Editing a nanobody against a Paenibacillus DUF3024 protein

The target is a DUF3024 domain-containing protein from Paenibacillus. The site draws on helices, strands and loops, and combines hydrophobic side chains with several charged ones.

Target sequence: MDDFTKKRIQKIMDHYTENAVPEHVKSQMKISYKIRGNHVTLIEERQAFQSDKWVQLPVAQFRMDEKVWKVYWQDSKGKWYYIDDIDPNEDFETQLKIVDEGHNGMFWG

Starting nanobody: EVQLVESGGGVVQPGGSLRLSCVASRILSNIKFIAWYRQTPGNQRDWLATINNRGITFYADSVKGRFTVSRDNAKNTVYLQMNSLRPEDTALYYCRDELSKYWGQGTLVTVSS

Modelled complex:
């Protein structure tokens, strides 16, 4: 993606991830993201049970394809699948909102 | 908007146990973080525990090992199991939707002989 689009996505995701977790939980859990090429990956990070080690759990991936954002989820084997009941959309914030709201428990559960 | 209603408070002797309930007005699986707090007169509300919609739990050091938070999505209910209760656990207990910042009305727990 071009530099203007990347900077806009970074601003959106910085704001989202900073506000996604309550203060009392932040020492043990956070939401982060990675941008690689046309892919934006939303990541849940938390401390492992009864450990001070952190694990990263991919939640969703947004892929830009011909000016639209498609939403993917990851199975237990680490393979990404396109979610065909979420329509592609030019507006990244629309796709982020669908993921944030859970889409019938698909992402955060 | 979400509404939360606490219940299960009462009088219990030191060393006893009590289970509080927090019933949500909307589908609990759509509420990402539910927390329990307590308040004594003249003090700020103290955070005790949080449970997220995956069932992951987070506790304040003061209650680790004695209190357990859990959820039952079929009943839209979050529980706080309180064991080994002490007189200093006497307080008004609240549940809260952490991201919407909505507070329940509270339920009173009194630990005394």
């Amino acid at each position: 993606m071009d530099d203007f689009t990347k900077k806009r996505i970074q601003k959106i995701m910085d704001h989202y991830t900073e506000n996604a977790v309550p203060e009392h939980v932040k020492s043990q859990m956070k939401i982060s993201y990675k941008i690689r090429g046309n892919h934006v990956t939303l990541i849940e990070e938390r401390q492992a049970f009864q450990s001070d080690k952190w694990v990263q759990l991919p939640v969703a991936q947004f892929r830009m394809d011909e000016k639209v954002w498609k939403v993917y989820w990851q199975d237990s084997k680490g393979k990404w699948y396109y979610i065909d009941d979420i329509d592609p959309n030019e507006d990244f914030e629309t796709q982020l909102k669908i993921v944030d709201e859970g889409h019938n428990g698909m992402f955060w559960g | 908007e979400v509404q939360l209603v606490e219940s299960g408070g009462g009088v219990v002797q030191p060393g006893g146990s009590l289970r509080l309930s927090c019933v949500a007005s909307r589908i609990l699986s759509n509420i990402k973080f539910i927390a329990w707090y307590r308040q004594t007169p003249g003090n700020q509300r103290d955070w005790l525990a949080t449970i997220n919609n995956r069932g992951i739990t987070f506790y304040a050091d003061s209650v680790k090992g004695r209190f357990t938070v859990s959820r039952d999505n079929a009943k839209n209910t979050v529980y706080l199991q309180m064991n080994s209760l002490r007189p200093e656990d006497t307080a008004l207990y609240y549940c809260r939707d952490e991201l919407s910042k909505y507070w329940g009305q509270g339920t009173l727990v009194t630990v005394s002989s």

All structures and outcomes here are computed, and none has been tested in the laboratory. Numbering runs sequentially along each chain and follows no antibody scheme.

At the start, the binder's Phe33 in CDR1 lies against target Val21, Pro22, Val25 and Met29, while its Lys32 pairs with target Asp100. CDR2 reaches from the same hydrophobic patch to target Glu44, Arg46 and Trp108, CDR3 meets target Pro22, and the framework touches target His24. Each variant is made from the best design so far, called the reference, and compared with it.

How does N53M+E98Y compare with the starting design? It ranks lower. Binder Met53 rests on target Trp108 as the asparagine did, and Tyr98 keeps the glutamate's contact with target Pro22. The binder's Arg54 even gains a backbone hydrogen bond to target Trp108, so the contacts do not explain the drop.

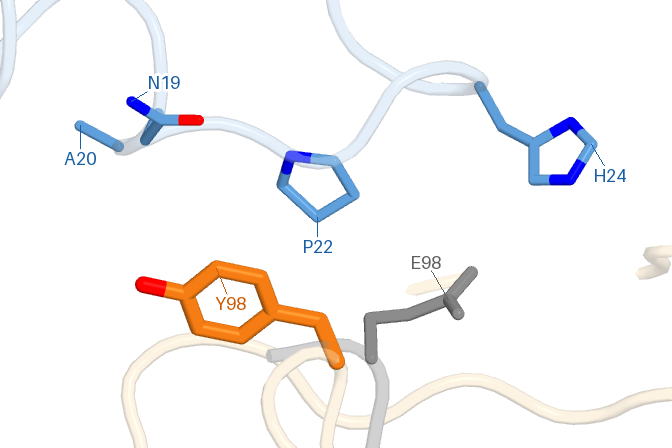
E98Y near target Pro22 and His24, with the old side chain gray, the new one orange and target residues blue. Here and below, any dashes link polar atoms that lie close in one sampled model; the text goes by what most predictions agree on, which may be fewer bonds.

What comes of K32R+E98T? The rank is about the same, and the reference stays. Binder Arg32 keeps the salt bridge to target Asp100, but trades a hydrogen bond with that residue's backbone for bonds to target Tyr16 and the Ala20 backbone. Binder Thr98 still meets target Pro22. Preserving the positive charge may be why the pair is tolerated.

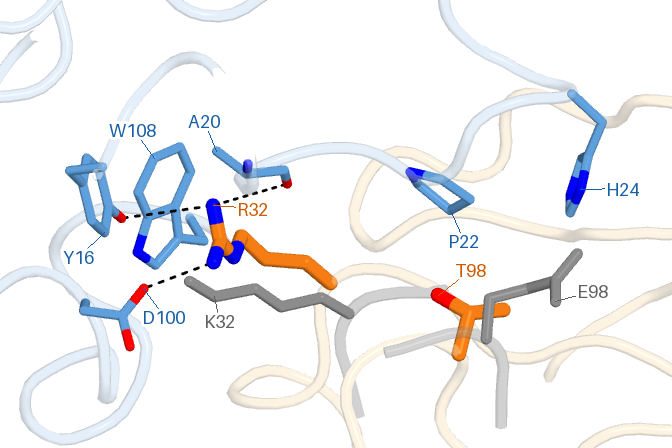
K32R+E98T with target Tyr16, Pro22, Asp100 and Trp108.

Where does I56T+F58Q, in CDR2, land? It ranks far lower, with no reliable placement on the target. In the reference, binder Ile56 leans on target Arg46, and Phe58 covers target Val25, Gln28 and Met29. Polar replacements plausibly suit this packing poorly, though their effects cannot be separated.

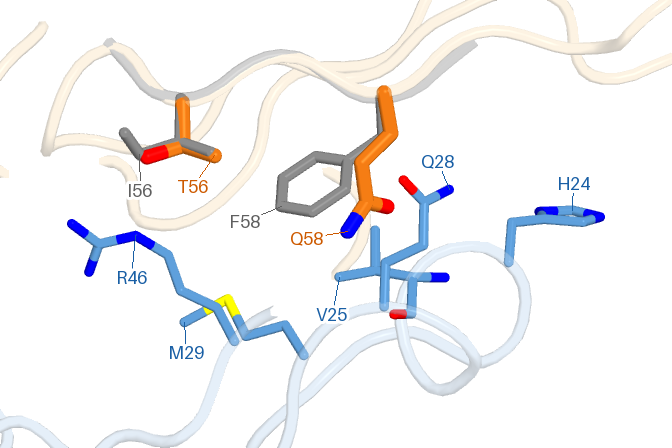
I56T+F58Q overlaid on the reference pose, beside target Val25, Gln28, Met29 and Arg46.

What does the CDR2 charge reversal R54E do? It ranks higher and becomes the reference. Binder Arg54 had a salt bridge to target Glu44 and a hydrogen bond to the target's Phe107 backbone, but sat near the positive target Arg46. Glu54 instead touches target Trp108 and sits near the negative Glu44. One like-charge pairing replaces another, so the contacts give no clear reason for the gain.

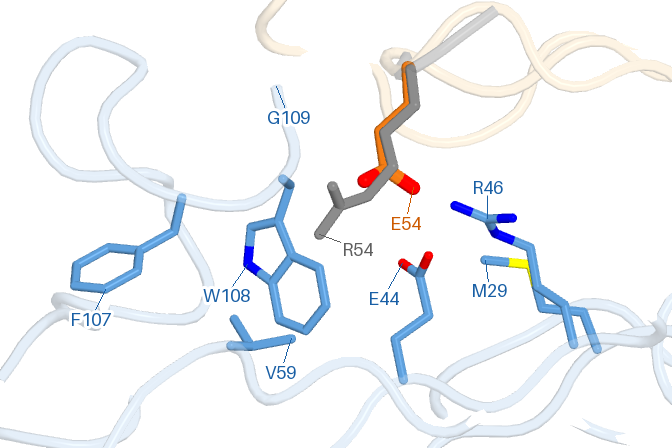
R54E among target Glu44, Arg46, Phe107 and Trp108.

How does E98Y fare alone? This CDR3 variant ranks lower. Where the binder's glutamate touched only target Pro22, tyrosine also lies against target Val21 and hydrogen-bonds to the target backbone at Asn19 and Val21. Its neighbor Leu99, however, loses contact with Pro22, suggesting that the ring gains its contacts at a cost to the rest of the loop.

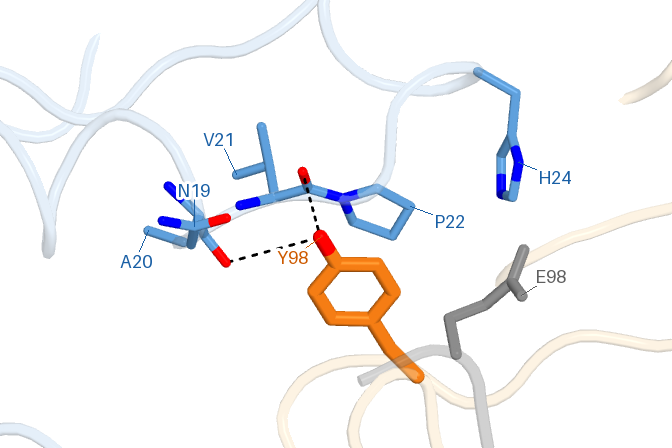
E98Y beside target Asn19, Val21 and Pro22.

What happens when F58Y adds a hydroxyl to a CDR2 ring? The design ranks far lower. Binder Tyr58 keeps target Val25 and Gln28 but loses Met29, and binder Phe33 comes away from target Val21. In this setting, the polar group may disturb how both rings sit on the hydrophobic patch.

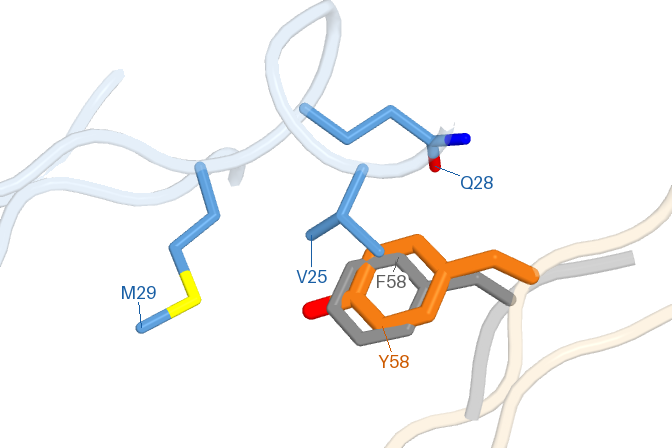
F58Y with target Val25, Gln28 and Met29.

How does F33I+E98F compare? It ranks far lower, and its position on the target is uncertain. Isoleucine removes the binder ring that spanned target Val21, Pro22, Val25 and Met29, while phenylalanine adds bulk where binder Glu98 met target Pro22. Both new residues are hydrophobic, so shape probably matters too.

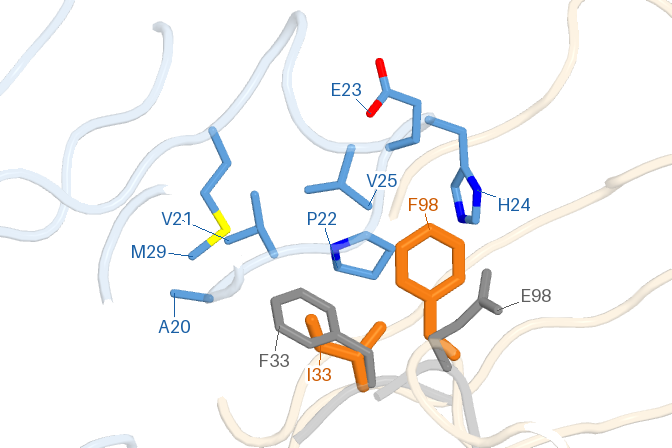
F33I+E98F laid onto the reference pose, near target Val21, Pro22, Val25 and Met29.

What is the effect of T50L+E98N? The variant ranks far lower and has no dependable docked structure. The binder's small Thr50 in CDR2 sat against target Val25, where leucine may be too bulky. Asparagine also removes the binder's charge next to target Pro22, and either edit could be responsible.

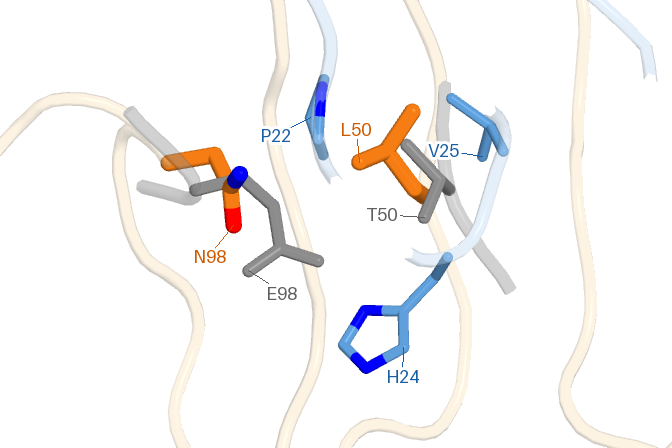
T50L+E98N with target Pro22, His24 and Val25.

Where does the CDR3 pair E98K+L99V place? It ranks far lower, leaving the complex unresolved. Both original binder residues touched target Pro22. Reversing one charge and shortening the adjacent side chain could unsettle this edge of the interface, but there are no trustworthy new contacts to confirm it.

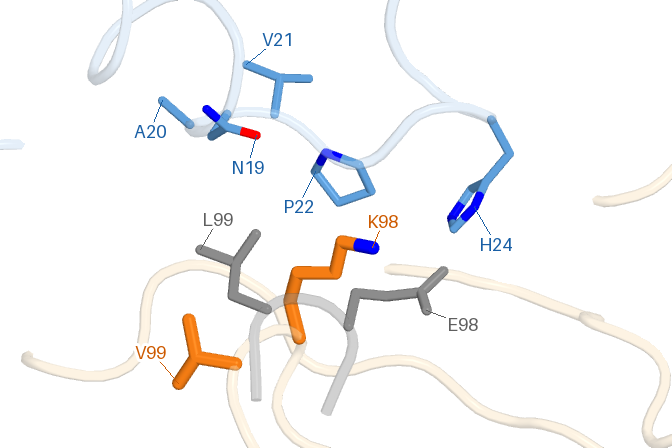
E98K+L99V near target Ala20, Val21 and Pro22.

What about K32R+F58T? This pair ranks far lower, with no clear docking arrangement. Arginine preserves the charge facing target Asp100 and was tolerated in an earlier pair. Suspicion therefore leans toward binder Thr58, which lacks the ring that covered target Val25, Gln28 and Met29, though that edit is not tested alone.

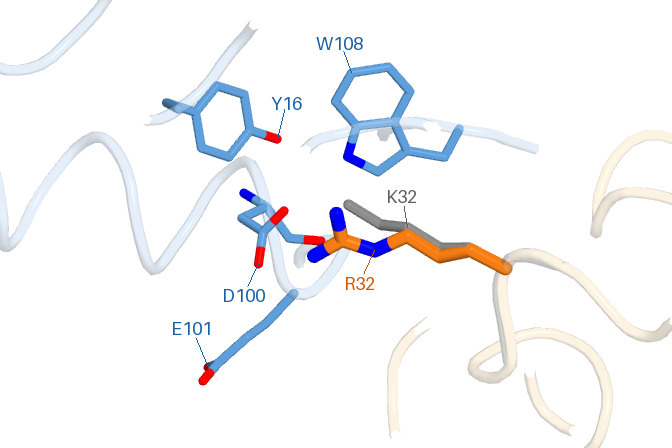
K32R superimposed on the reference pose, with target Tyr16, Asp100 and Trp108.

How does CDR1 respond to K32T+F33L? The design ranks far lower and cannot be placed with confidence. Threonine cannot reproduce the salt bridge from binder Lys32 to target Asp100, and leucine offers the target's hydrophobic patch less surface than Phe33. Either loss, or both, could account for the result.

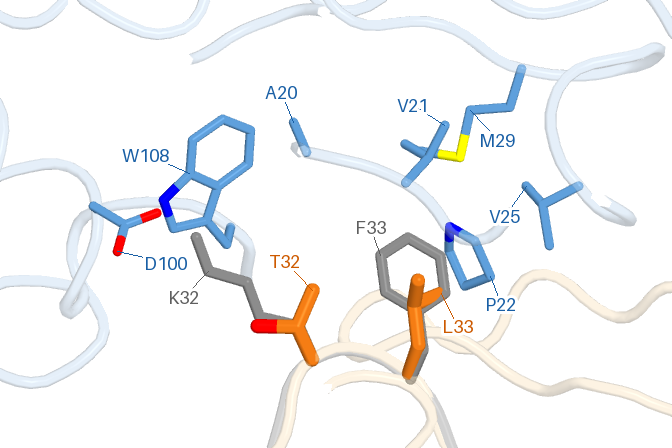
K32T+F33L on the reference pose, beside target Pro22, Met29, Asp100 and Trp108.

What follows from F58L+L99E? It ranks far lower, and the predicted arrangement is unreliable. The binder gives up its ring over target Val25, Gln28 and Met29, and puts a charge where Leu99 touched target Pro22. Both changes plausibly weaken nonpolar packing.

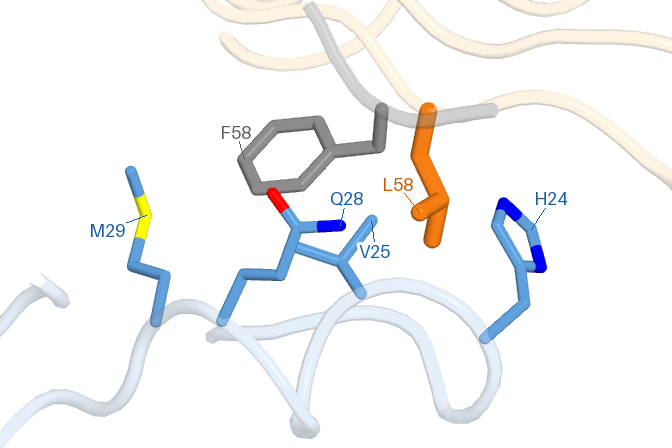
F58L beside target Val25, Gln28 and Met29.

How does F33Y+I56V turn out? It ranks lower. Binder Val56 still reaches target Arg46, as isoleucine did, but Tyr33 keeps only target Pro22 and Met29, losing Val21 and Val25. Reduced coverage of the patch is a likely cause, although the shorter valine may contribute.

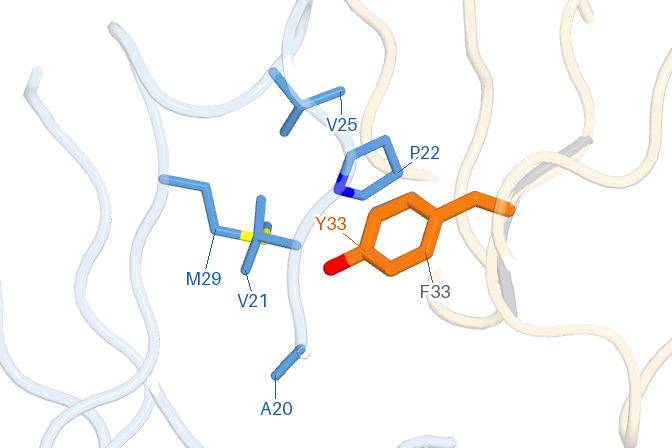
F33Y with target Val21, Pro22, Val25 and Met29.

What does N53Y+F58Y bring? It ranks higher, and both edits join R54E in the reference. Binder Asn53 touched target Trp108 and hydrogen-bonded to its backbone. The larger Tyr53 lies against target Met29, Glu44, Trp108 and Gly109, and hydrogen-bonds to Glu44. Binder Glu54 leaves target Trp108 and forms a salt bridge with target Arg46.

Because F58Y alone ranks far lower against the same reference, N53Y accounts for the turnaround. Binder Tyr58 again loses target Met29, and Tyr53 may compensate by covering it.

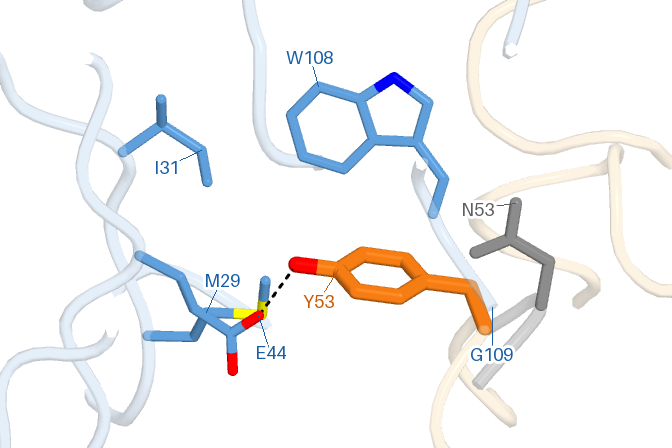
N53Y among target Met29, Glu44, Trp108 and Gly109.

Where does F33W+Y58D stand? It ranks far lower, without a credible placement. Tryptophan may overfill the space binder Phe33 occupied on the hydrophobic patch. Aspartate, meanwhile, substitutes a short, charged side chain for the ring against target Val25 and Gln28.

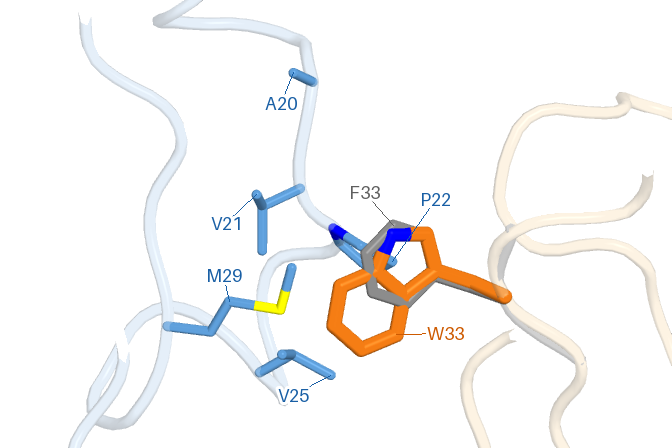
F33W overlaid on the reference pose, with target Val21, Pro22, Val25 and Met29.

What is the result of S29L+I34L in CDR1? The variant ranks higher, and both edits are carried forward. Neither original binder residue had a steady target contact. Leu29 now just grazes target Gly105, and Leu34 still makes no lasting contact. That explains little, though the edits might help shape the loop carrying binder Lys32 and Phe33.

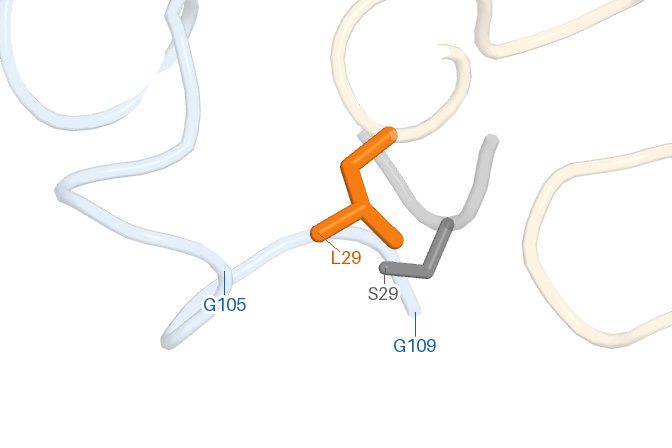
S29L near target Gly105 and Gly109.

How does K32H+F33Y do? It ranks far lower, and no convincing complex emerges. Binder Lys32 had a salt bridge to target Asp100, hydrogen bonds to that residue's backbone and to target Tyr16, and contact with target Trp108. Histidine, shorter and mostly neutral, is unlikely to replace all this. Binder Tyr33 may add to the loss, having covered less of the patch earlier.

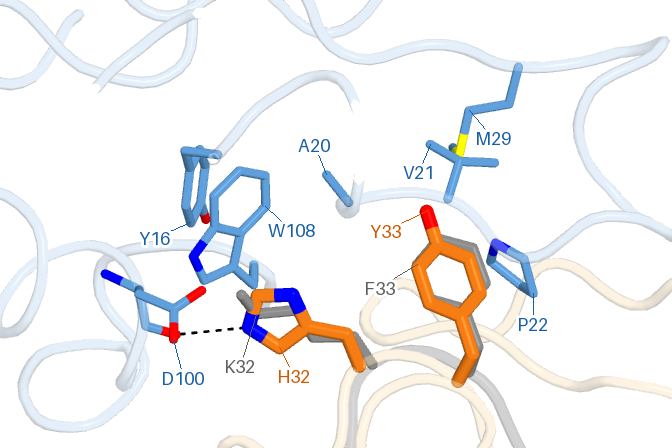
K32H+F33Y with target Tyr16, Pro22, Met29, Asp100 and Trp108.

What does Y58S do by itself? The design ranks far lower, with its docking left in doubt. Serine keeps a hydroxyl but removes the binder ring that rested on target Val25 and Gln28. This single edit is the most direct sign that position 58 needs a broad packing surface.

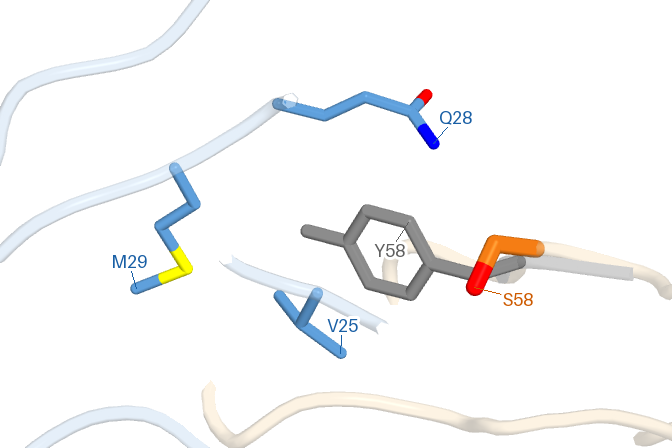
Y58S laid onto the reference pose, beside target Val25, Gln28 and Met29.

How does E54G+Y58F compare? It ranks lower. Binder Phe58 regains target Met29 alongside Val25 and Gln28, but Gly54 loses the salt bridge to target Arg46 and only brushes target Trp108 and Gly109. The lost charge pair or a more flexible loop may outweigh the restored contact, though the edits are not separated.

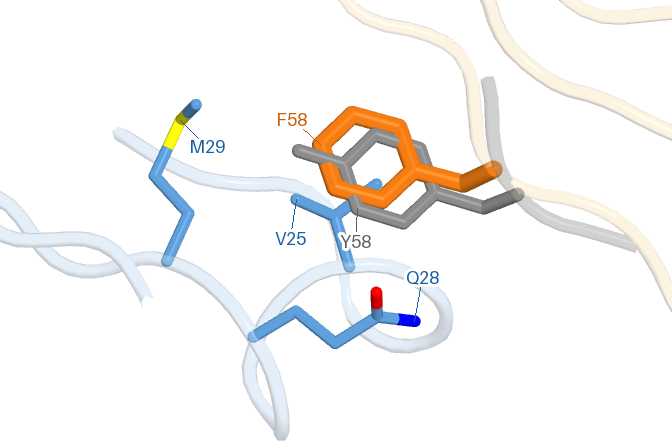
Y58F with target Val25, Gln28 and Met29.

The best design overall carries S29L+I34L+N53Y+R54E+F58Y. It ranks far higher than the start, and its interface is predicted with confidence.

Final sequence: EVQLVESGGGVVQPGGSLRLSCVASRILLNIKFLAWYRQTPGNQRDWLATINYEGITYYADSVKGRFTVSRDNAKNTVYLQMNSLRPEDTALYYCRDELSKYWGQGTLVTVSS

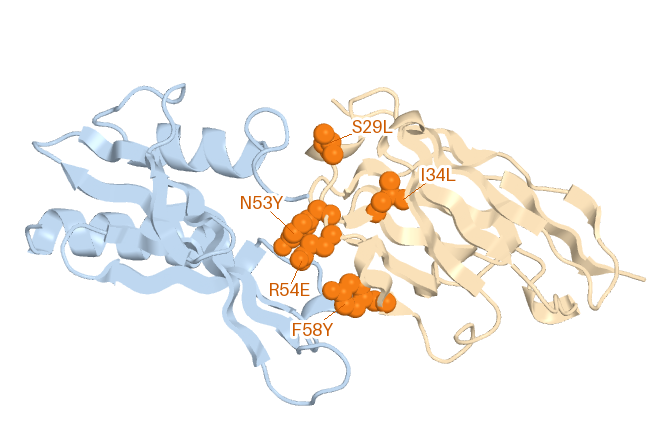
The whole final complex, with the target pale blue, the binder pale orange and side chains that differ from the start as orange spheres.

Against this target, the predictions favor a binder with aromatic rings on the hydrophobic patch. Binder Phe33 covers target Val21, Pro22, Val25 and Met29, and every variant replacing it ranks lower, though always with another edit present. Binder position 58 calls for a ring over target Val25 and Gln28, with tyrosine favored only alongside Tyr53, which spans target Met29, Glu44 and Trp108.

Around that core, the favored binder has a long, positive side chain at 32 for target Asp100, and glutamate at 54, which pairs with target Arg46 once Tyr53 is present. Leucines at binder positions 29 and 34 help as a pair, and no variant improves on the binder by replacing Thr50, Ile56, Glu98 or Leu99. The predictions argue against nonaromatic residues at 58, resizing Phe33, removing the charge at 32 and placing a bulky ring at 98.